# Substitutions in a nanobody designed against YgiN

The target is quinol monooxygenase YgiN from Bacteroidota: MIQSKENIVITATYQVGEENLPVVLELLRQVQSLSVLESGCMYYQAHQTMENPGEIFLYEIYENEKALNQHRLSQHFQEIVVQQIVPLLQSRNVSILKPII

The starting binder is a 121-residue nanobody: QVQLQESGGGLVQAGGSLRLSCTYSGQISSIVAVGWFRQAPGKERETVATIVRKTGITQYADAVKGRFTISRDNAKDTVYLEMNSLKPEDTAVYYCASRRYNPYDVSWDNWGQGTQVTVSS

This is the structural model for those sequences.
Amino acid sequence: MIQSKENIVITATYQVGEENLPVVLELLRQVQSLSVLESGCMYYQAHQTMENPGEIFLYEIYENEKALNQHRLSQHFQEIVVQQIVPLLQSRNVSILKPII
Amino acid sequence: QVQLQESGGGLVQAGGSLRLSCTYSGQISSIVAVGWFRQAPGKERETVATIVRKTGITQYADAVKGRFTISRDNAKDTVYLEMNSLKPEDTAVYYCASRRYNPYDVSWDNWGQGTQVTVSS
Repeated sequence: MIQSKENIVITATYQVGEENLPVVLELLRQVQSLSVLESGCMYYQAHQTMENPGEIFLYEIYENEKALNQHRLSQHFQEIVVQQIVPLLQSRNVSILKPII
Repeated sequence: QVQLQESGGGLVQAGGSLRLSCTYSGQISSIVAVGWFRQAPGKERETVATIVRKTGITQYADAVKGRFTISRDNAKDTVYLEMNSLKPEDTAVYYCASRRYNPYDVSWDNWGQGTQVTVSS
């Protein structure tokens, strides 16, 4: 995987209640499948914590800030992440990171 | 900005029913979820029920499951809380709140003034 100081890394941790977990997992599958098709998305993976199924961890890499902005303007981000996933979350913590090296 | 107004609170006997309404106005296209919350004297504010604006998917606190129903009427920009089989422990000020998207976390960022619900034994 190519890394550059311009790359932007996103990490996110979600907490999801038991009754909504299946819906959130399916929505994340859809977002992931569309996000990996973006020309500026270098990596996108949703993870489920082995000890706590309701805890989800996202790891994403974008070429640069422009690519991250394009992801956040995409229809799958706006219609799925913003309108359907985020409202169902019990908690959410997002970090926007740049590589040190 | 989003403005929220609750109505429908009051005094009711145990076992009774009430319907709360929350009407929202302003930049309502930014709302992704609406919720009902309550705060009894000396207690922390707690979530009662939430509803996703576009999908209608709901969440309920365990204490109210089977007794309360949250619903929405997007044509009237209103969210309802139908409260059945009310108990004295449901006595509280009930607030509605809206959630807007932000890039970092989830928060309930606009709140109504609250409406008192009192359930007598």

The site spans helical target residues, including Phe77, Val82, Val86, Pro87 and Leu88, and a strand running through Ser91, Arg92 and Val94. The binder's CDR1 and CDR2 loops meet the helical part, while CDR3 also reaches along the strand. Numbering is sequential along each chain and follows no antibody scheme.

All structures and outcomes here come from computation, not from experiment. Each step is compared with the working design, the best so far.

## Lys54Arg and Asp105Tyr

What do Lys54Arg in CDR2 and Asp105Tyr in CDR3 do together? The modelled interaction gets stronger, and both enter the working design. Arginine keeps lysine's salt bridge to target Glu79 and its packing on Gln83. Position 105 only grazes target Arg92 before and after, while binder Tyr101 loses its hydrogen bond and packing there. These contacts do not explain the gain, and neither substitution can be credited alone.

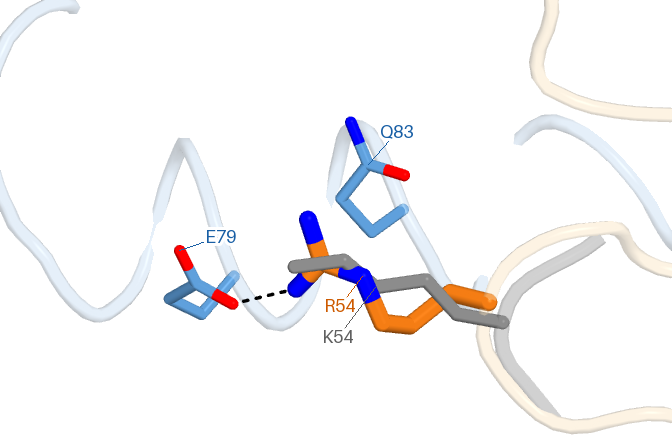
Lys54Arg beside Glu79 and Gln83, with the old side chain gray, the new one orange and target residues blue. Here and below, any dashes link polar atoms that lie close in one sampled model; the discussion ignores those that don't recur across predictions.

## Gln59Leu and Tyr101Trp

How does Gln59Leu in CDR2 fare with Tyr101Trp in CDR3? The modelled interaction becomes much weaker. Leucine gives up glutamine's hydrogen bond to target Asn20 and rests against Glu19. Tryptophan keeps tyrosine's contacts with target Phe77, Val82 and Val86 and adds Arg92. The lost bond or the bulkier ring could be responsible.

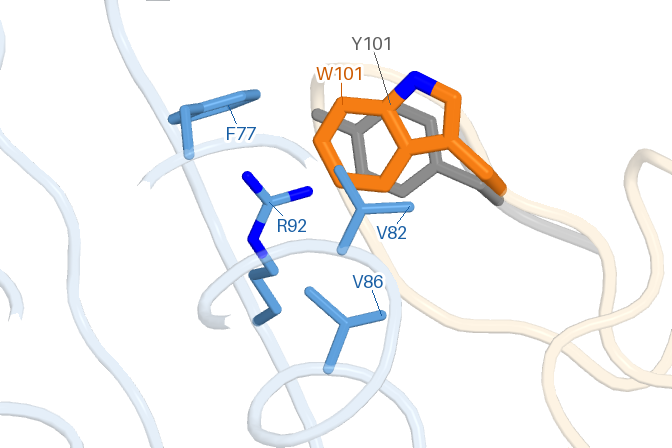
Tyr101Trp with target Phe77, Val82, Val86 and Arg92.

## Tyr101Arg and Tyr105Asp

What follows from Tyr101Arg and Tyr105Asp? The pair greatly weakens the modelled interaction, and no reliable pose emerges. Arginine puts a charge where a ring meets three hydrophobic target residues, a plausible mismatch, although the return to aspartate at 105 may contribute.

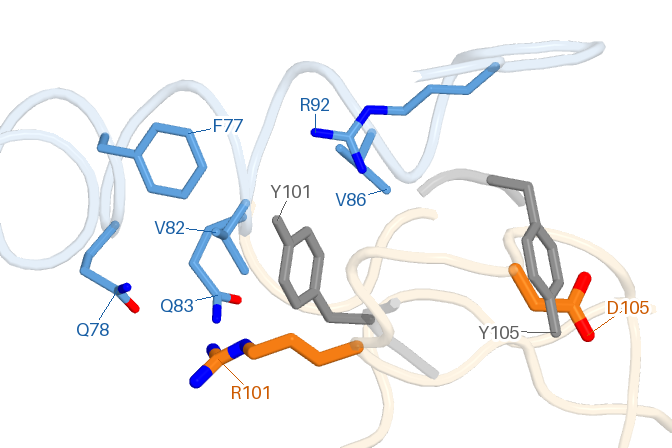
Tyr101Arg and Tyr105Asp laid onto the earlier pose, near target Phe77, Val82, Val86 and Arg92.

## Asn102Lys and Pro103Phe

What about Asn102Lys and Pro103Phe in CDR3? A much weaker modelled interaction results. Position 102 keeps its backbone hydrogen bond to target Arg92. Proline hardly reaches the target, whereas phenylalanine packs against Arg72, Val94 and Ile96 and makes a backbone hydrogen bond to Arg92. Losing proline's rigidity, or placing lysine near an arginine, may outweigh these additions.

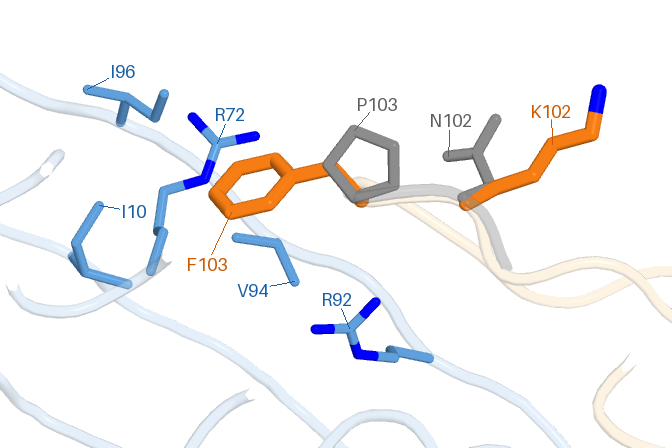
Asn102Lys and Pro103Phe with target Arg72, Arg92, Val94 and Ile96.

## Val32Met

How does Val32Met in CDR1 perform? The modelled interaction is far weaker. Methionine extends valine's contact with target Pro87 to Val82 and Gln83, but binder Arg99 loses its hydrogen bond to the Val86 backbone, and binder Tyr101 leaves Phe77. The long side chain may be displacing CDR3.

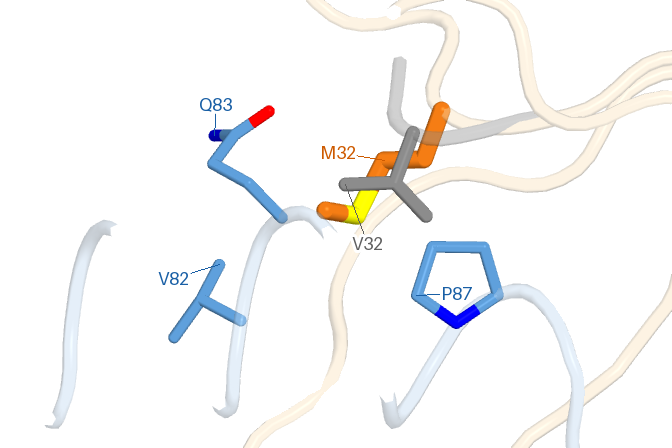
Val32Met with target Val82, Gln83 and Pro87.

## Tyr101Met

Can Tyr101Met stand in for the ring? The modelled interaction weakens sharply, and the binder cannot be placed with confidence. Methionine is hydrophobic but flexible, which suggests that target Phe77, Val82 and Val86 call for a broad, rigid partner.

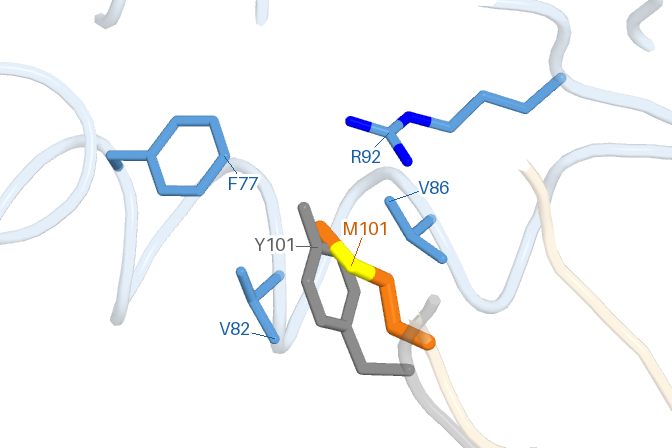
Tyr101Met with target Phe77, Val82, Val86 and Arg92.

## Val32Leu

What does Val32Leu do? It strengthens the modelled interaction and joins the working design. Leucine retains valine's contact with target Pro87 and also reaches Val82. Shorter than methionine and branched, it seems to fill this hydrophobic space without disturbing CDR3.

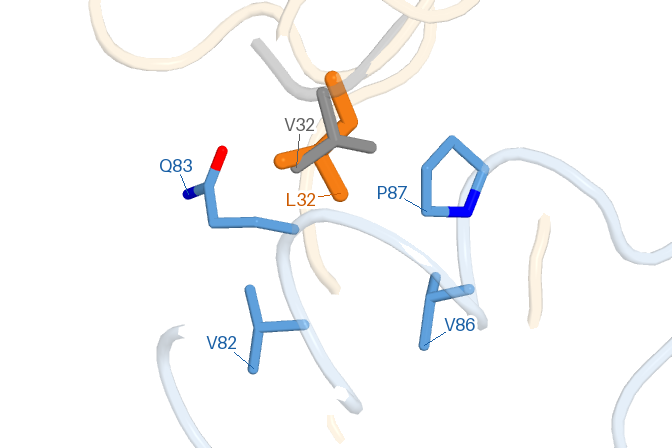
Val32Leu with target Val82, Gln83, Val86 and Pro87.

## Val106Leu

What is the effect of Val106Leu in CDR3? The modelled interaction gets much weaker. Leucine adds target Leu89 to valine's contacts with Ser91 and Arg92, but binder Arg99 loses its bond to the Val86 backbone. The extra bulk may crowd the loop against the strand.

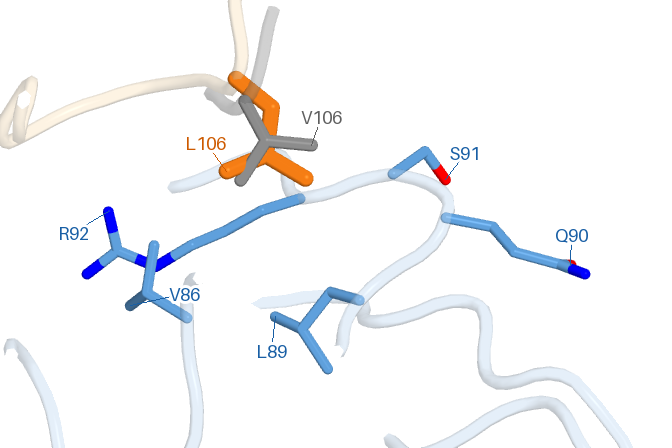
Val106Leu with target Val86, Leu89, Ser91 and Arg92.

## Leu32Phe and Tyr101Val

How do Leu32Phe and Tyr101Val work together? They leave the modelled interaction far weaker, with no dependable pose. Both original side chains touch target Val82. Phenylalanine may be too large for position 32, valine too small for 101, or both.

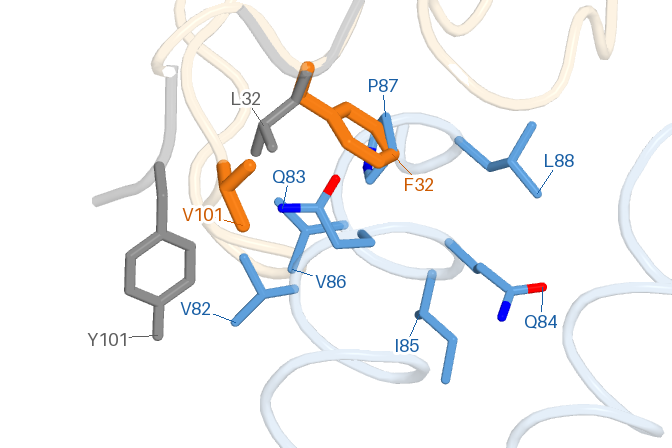
Leu32Phe and Tyr101Val laid onto the earlier pose, near target Val82, Val86 and Pro87.

## Tyr105Leu

Does Tyr105Leu make a difference? It makes the modelled interaction much weaker. Either side chain merely brushes target Arg92, and binder Gln59 even gains a hydrogen bond to Asn20. The contacts leave this loss unexplained.

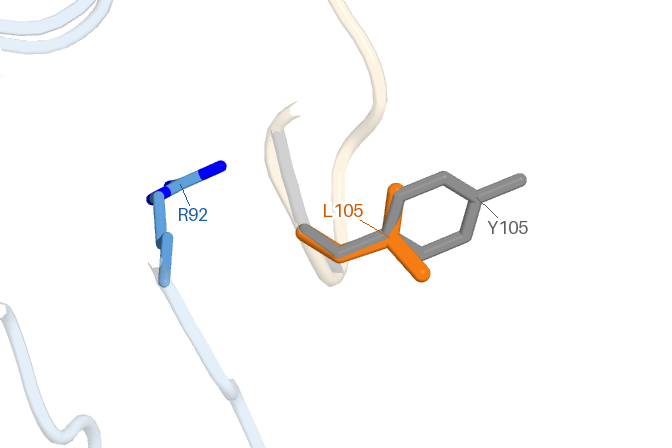
Tyr105Leu beside target Arg92.

## Tyr101Phe

What happens with Tyr101Phe? The modelled interaction is about the same, so tyrosine stays. Phenylalanine lies against the same target residues, Phe77, Val82 and Val86. The ring apparently does the work, with little help from the hydroxyl.

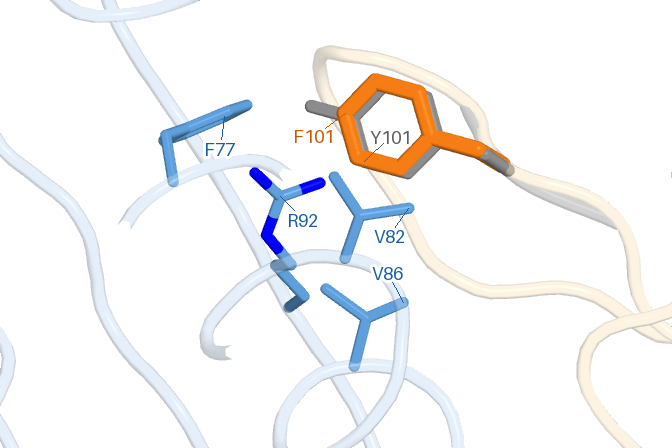
Tyr101Phe with target Phe77, Val82, Val86 and Arg92.

## Tyr101Gly

How does the design respond to Tyr101Gly? Its modelled interaction weakens greatly, and its pose becomes uncertain. Glycine offers no side chain to cover target Phe77, Val82 and Val86, and may also loosen the loop.

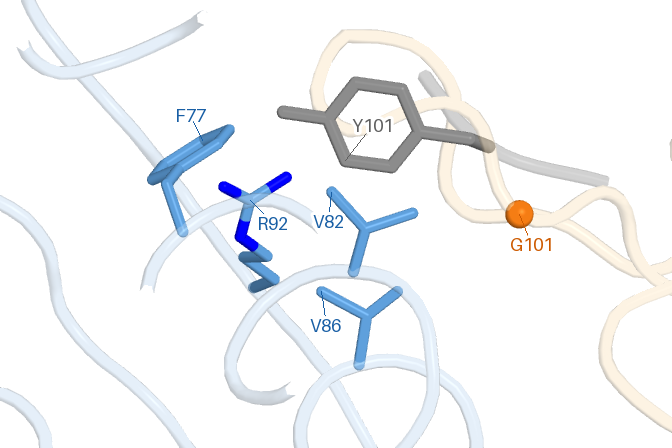
Tyr101Gly laid onto the earlier pose, near target Phe77, Val82, Val86 and Arg92.

## Asn102Met and Tyr105Asn

What comes of Asn102Met with Tyr105Asn? The result is a far weaker modelled interaction. Position 102 keeps its backbone hydrogen bond to target Arg92, and Asn105 adds another where tyrosine scarcely made contact. However, binder Arg99 loses its bond to the Val86 backbone. A shift in CDR3 is plausible, and either substitution could cause it.

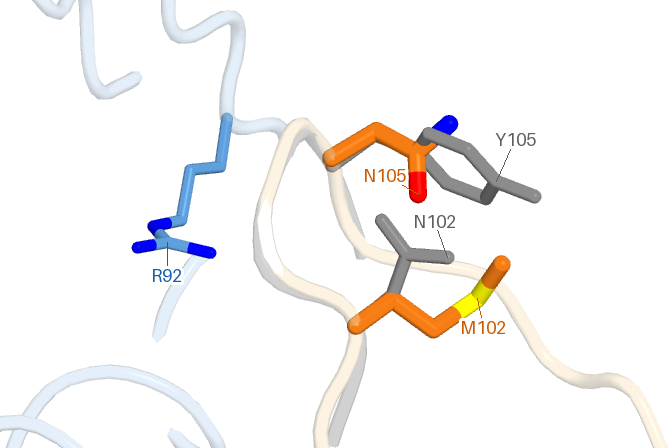
Asn102Met and Tyr105Asn beside target Arg92.

## Val52Ala

What does Val52Ala in CDR2 change? The modelled interaction grows stronger, and alanine is carried forward. Position 52 stays on target Pro87 but lets go of Leu88. Elsewhere, binder Leu32 gains contact with Val86, binder Ala33 meets Pro87, and binder Thr58 forms a backbone hydrogen bond to Asn20. The smaller side chain probably lets the surfaces settle closer.

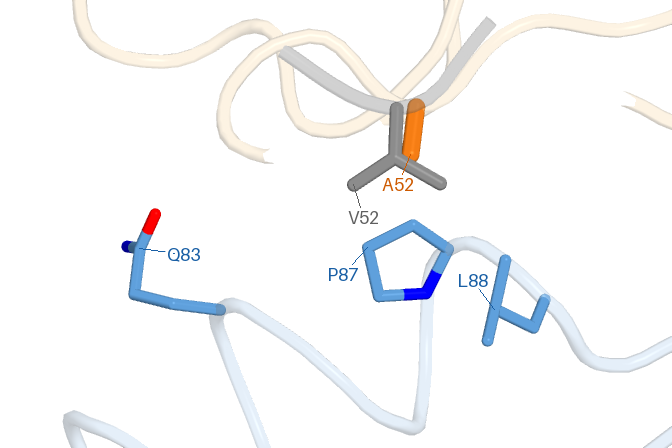
Val52Ala with target Gln83, Pro87 and Leu88.

## Ala52Thr and Tyr101Ser

How do Ala52Thr and Tyr101Ser fare? The modelled interaction becomes far weaker, and no trustworthy pose is found. Threonine restores valine-like bulk beside target Pro87, while serine removes the ring from the Phe77 patch. Both are polar residues facing hydrophobic surface, and their effects cannot be separated here.

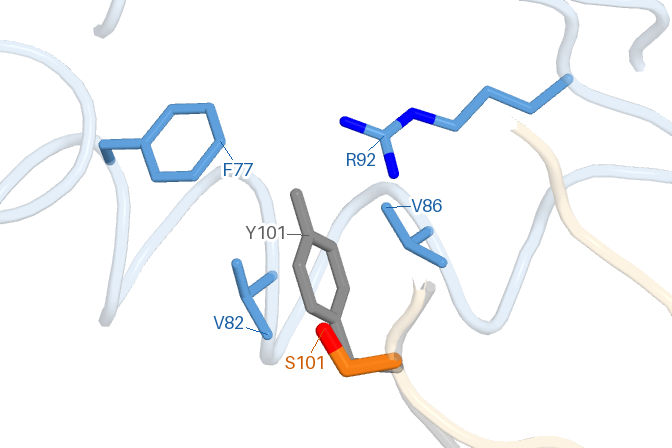
Tyr101Ser with target Phe77, Val82, Val86 and Arg92.

## Tyr101Gln

What does Tyr101Gln do on its own? It sharply weakens the modelled interaction and leaves the binder's placement in doubt. A flexible, polar side chain is probably a poor replacement for the ring against target Phe77, Val82 and Val86.

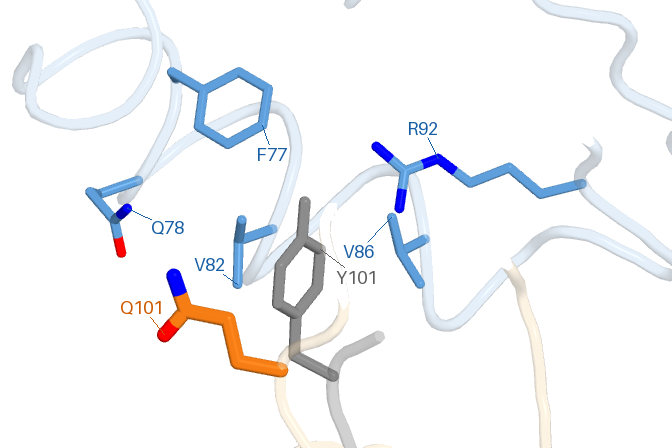
Tyr101Gln with target Phe77, Val82, Val86 and Arg92.

## Tyr101Phe and Val106Ile

What happens when Tyr101Phe accompanies Val106Ile? The modelled interaction is much weaker. Phenylalanine keeps the ring's contacts, while isoleucine adds target Leu89 and Gln90 to Ser91 and Arg92. Tyr101Phe alone changed little in an earlier working design, so the likelier cause is extra bulk at 106, as with leucine.

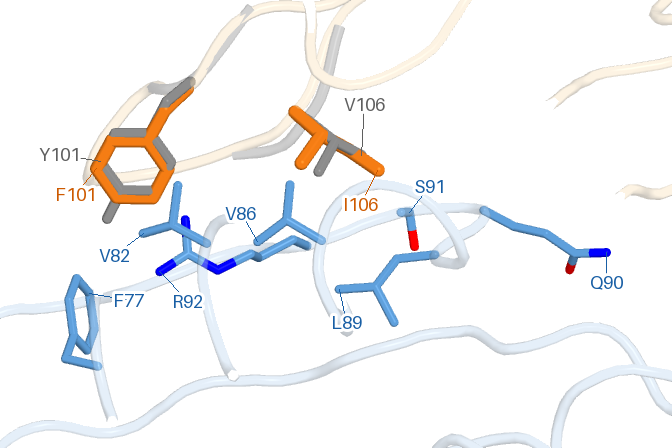
Tyr101Phe and Val106Ile with target Phe77, Val82, Val86 and Leu89 through Arg92.

## The resulting design

The best design carries Val32Leu, Val52Ala, Lys54Arg and Asp105Tyr. Its modelled interaction is much stronger than that of the starting binder, and its interface is predicted with confidence.

Its sequence is: QVQLQESGGGLVQAGGSLRLSCTYSGQISSILAVGWFRQAPGKERETVATIARRTGITQYADAVKGRFTISRDNAKDTVYLEMNSLKPEDTAVYYCASRRYNPYYVSWDNWGQGTQVTVSS

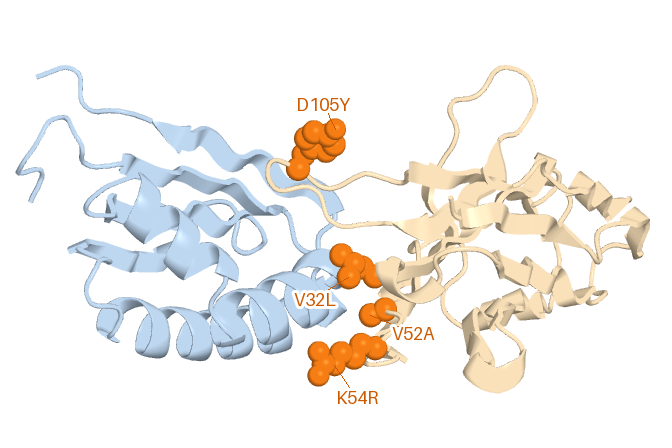
The whole final complex, with the target pale blue, the binder pale orange and the side chains that differ from the start as orange spheres.

## What this target wants from a binder

The predictions favor tyrosine or phenylalanine at binder position 101, against target Phe77, Val82 and Val86. Nearby, they favor leucine at 32 on Val82 and Val86, a small alanine at 52 on Pro87, and valine at 106 against Ser91 and Arg92. Tyrosine is preferred to leucine at 105, for reasons the contacts do not reveal.

Polar contacts surround this core. Binder Arg54 and Lys65 pair with target Glu79 and Glu19, and binder Arg99 bonds to the backbone of Val86 and Leu89. Binder Asn102 and Tyr104 use their backbones to hold target Arg92 and Val94. Several of these positions were never varied, so their roles rest on the model alone.

The predictions argue against non-aromatic residues at 101, methionine at 32 and larger side chains at 106. They also caution against adding contacts at the expense of the Arg99 bond to Val86, which disappears in several much weaker variants.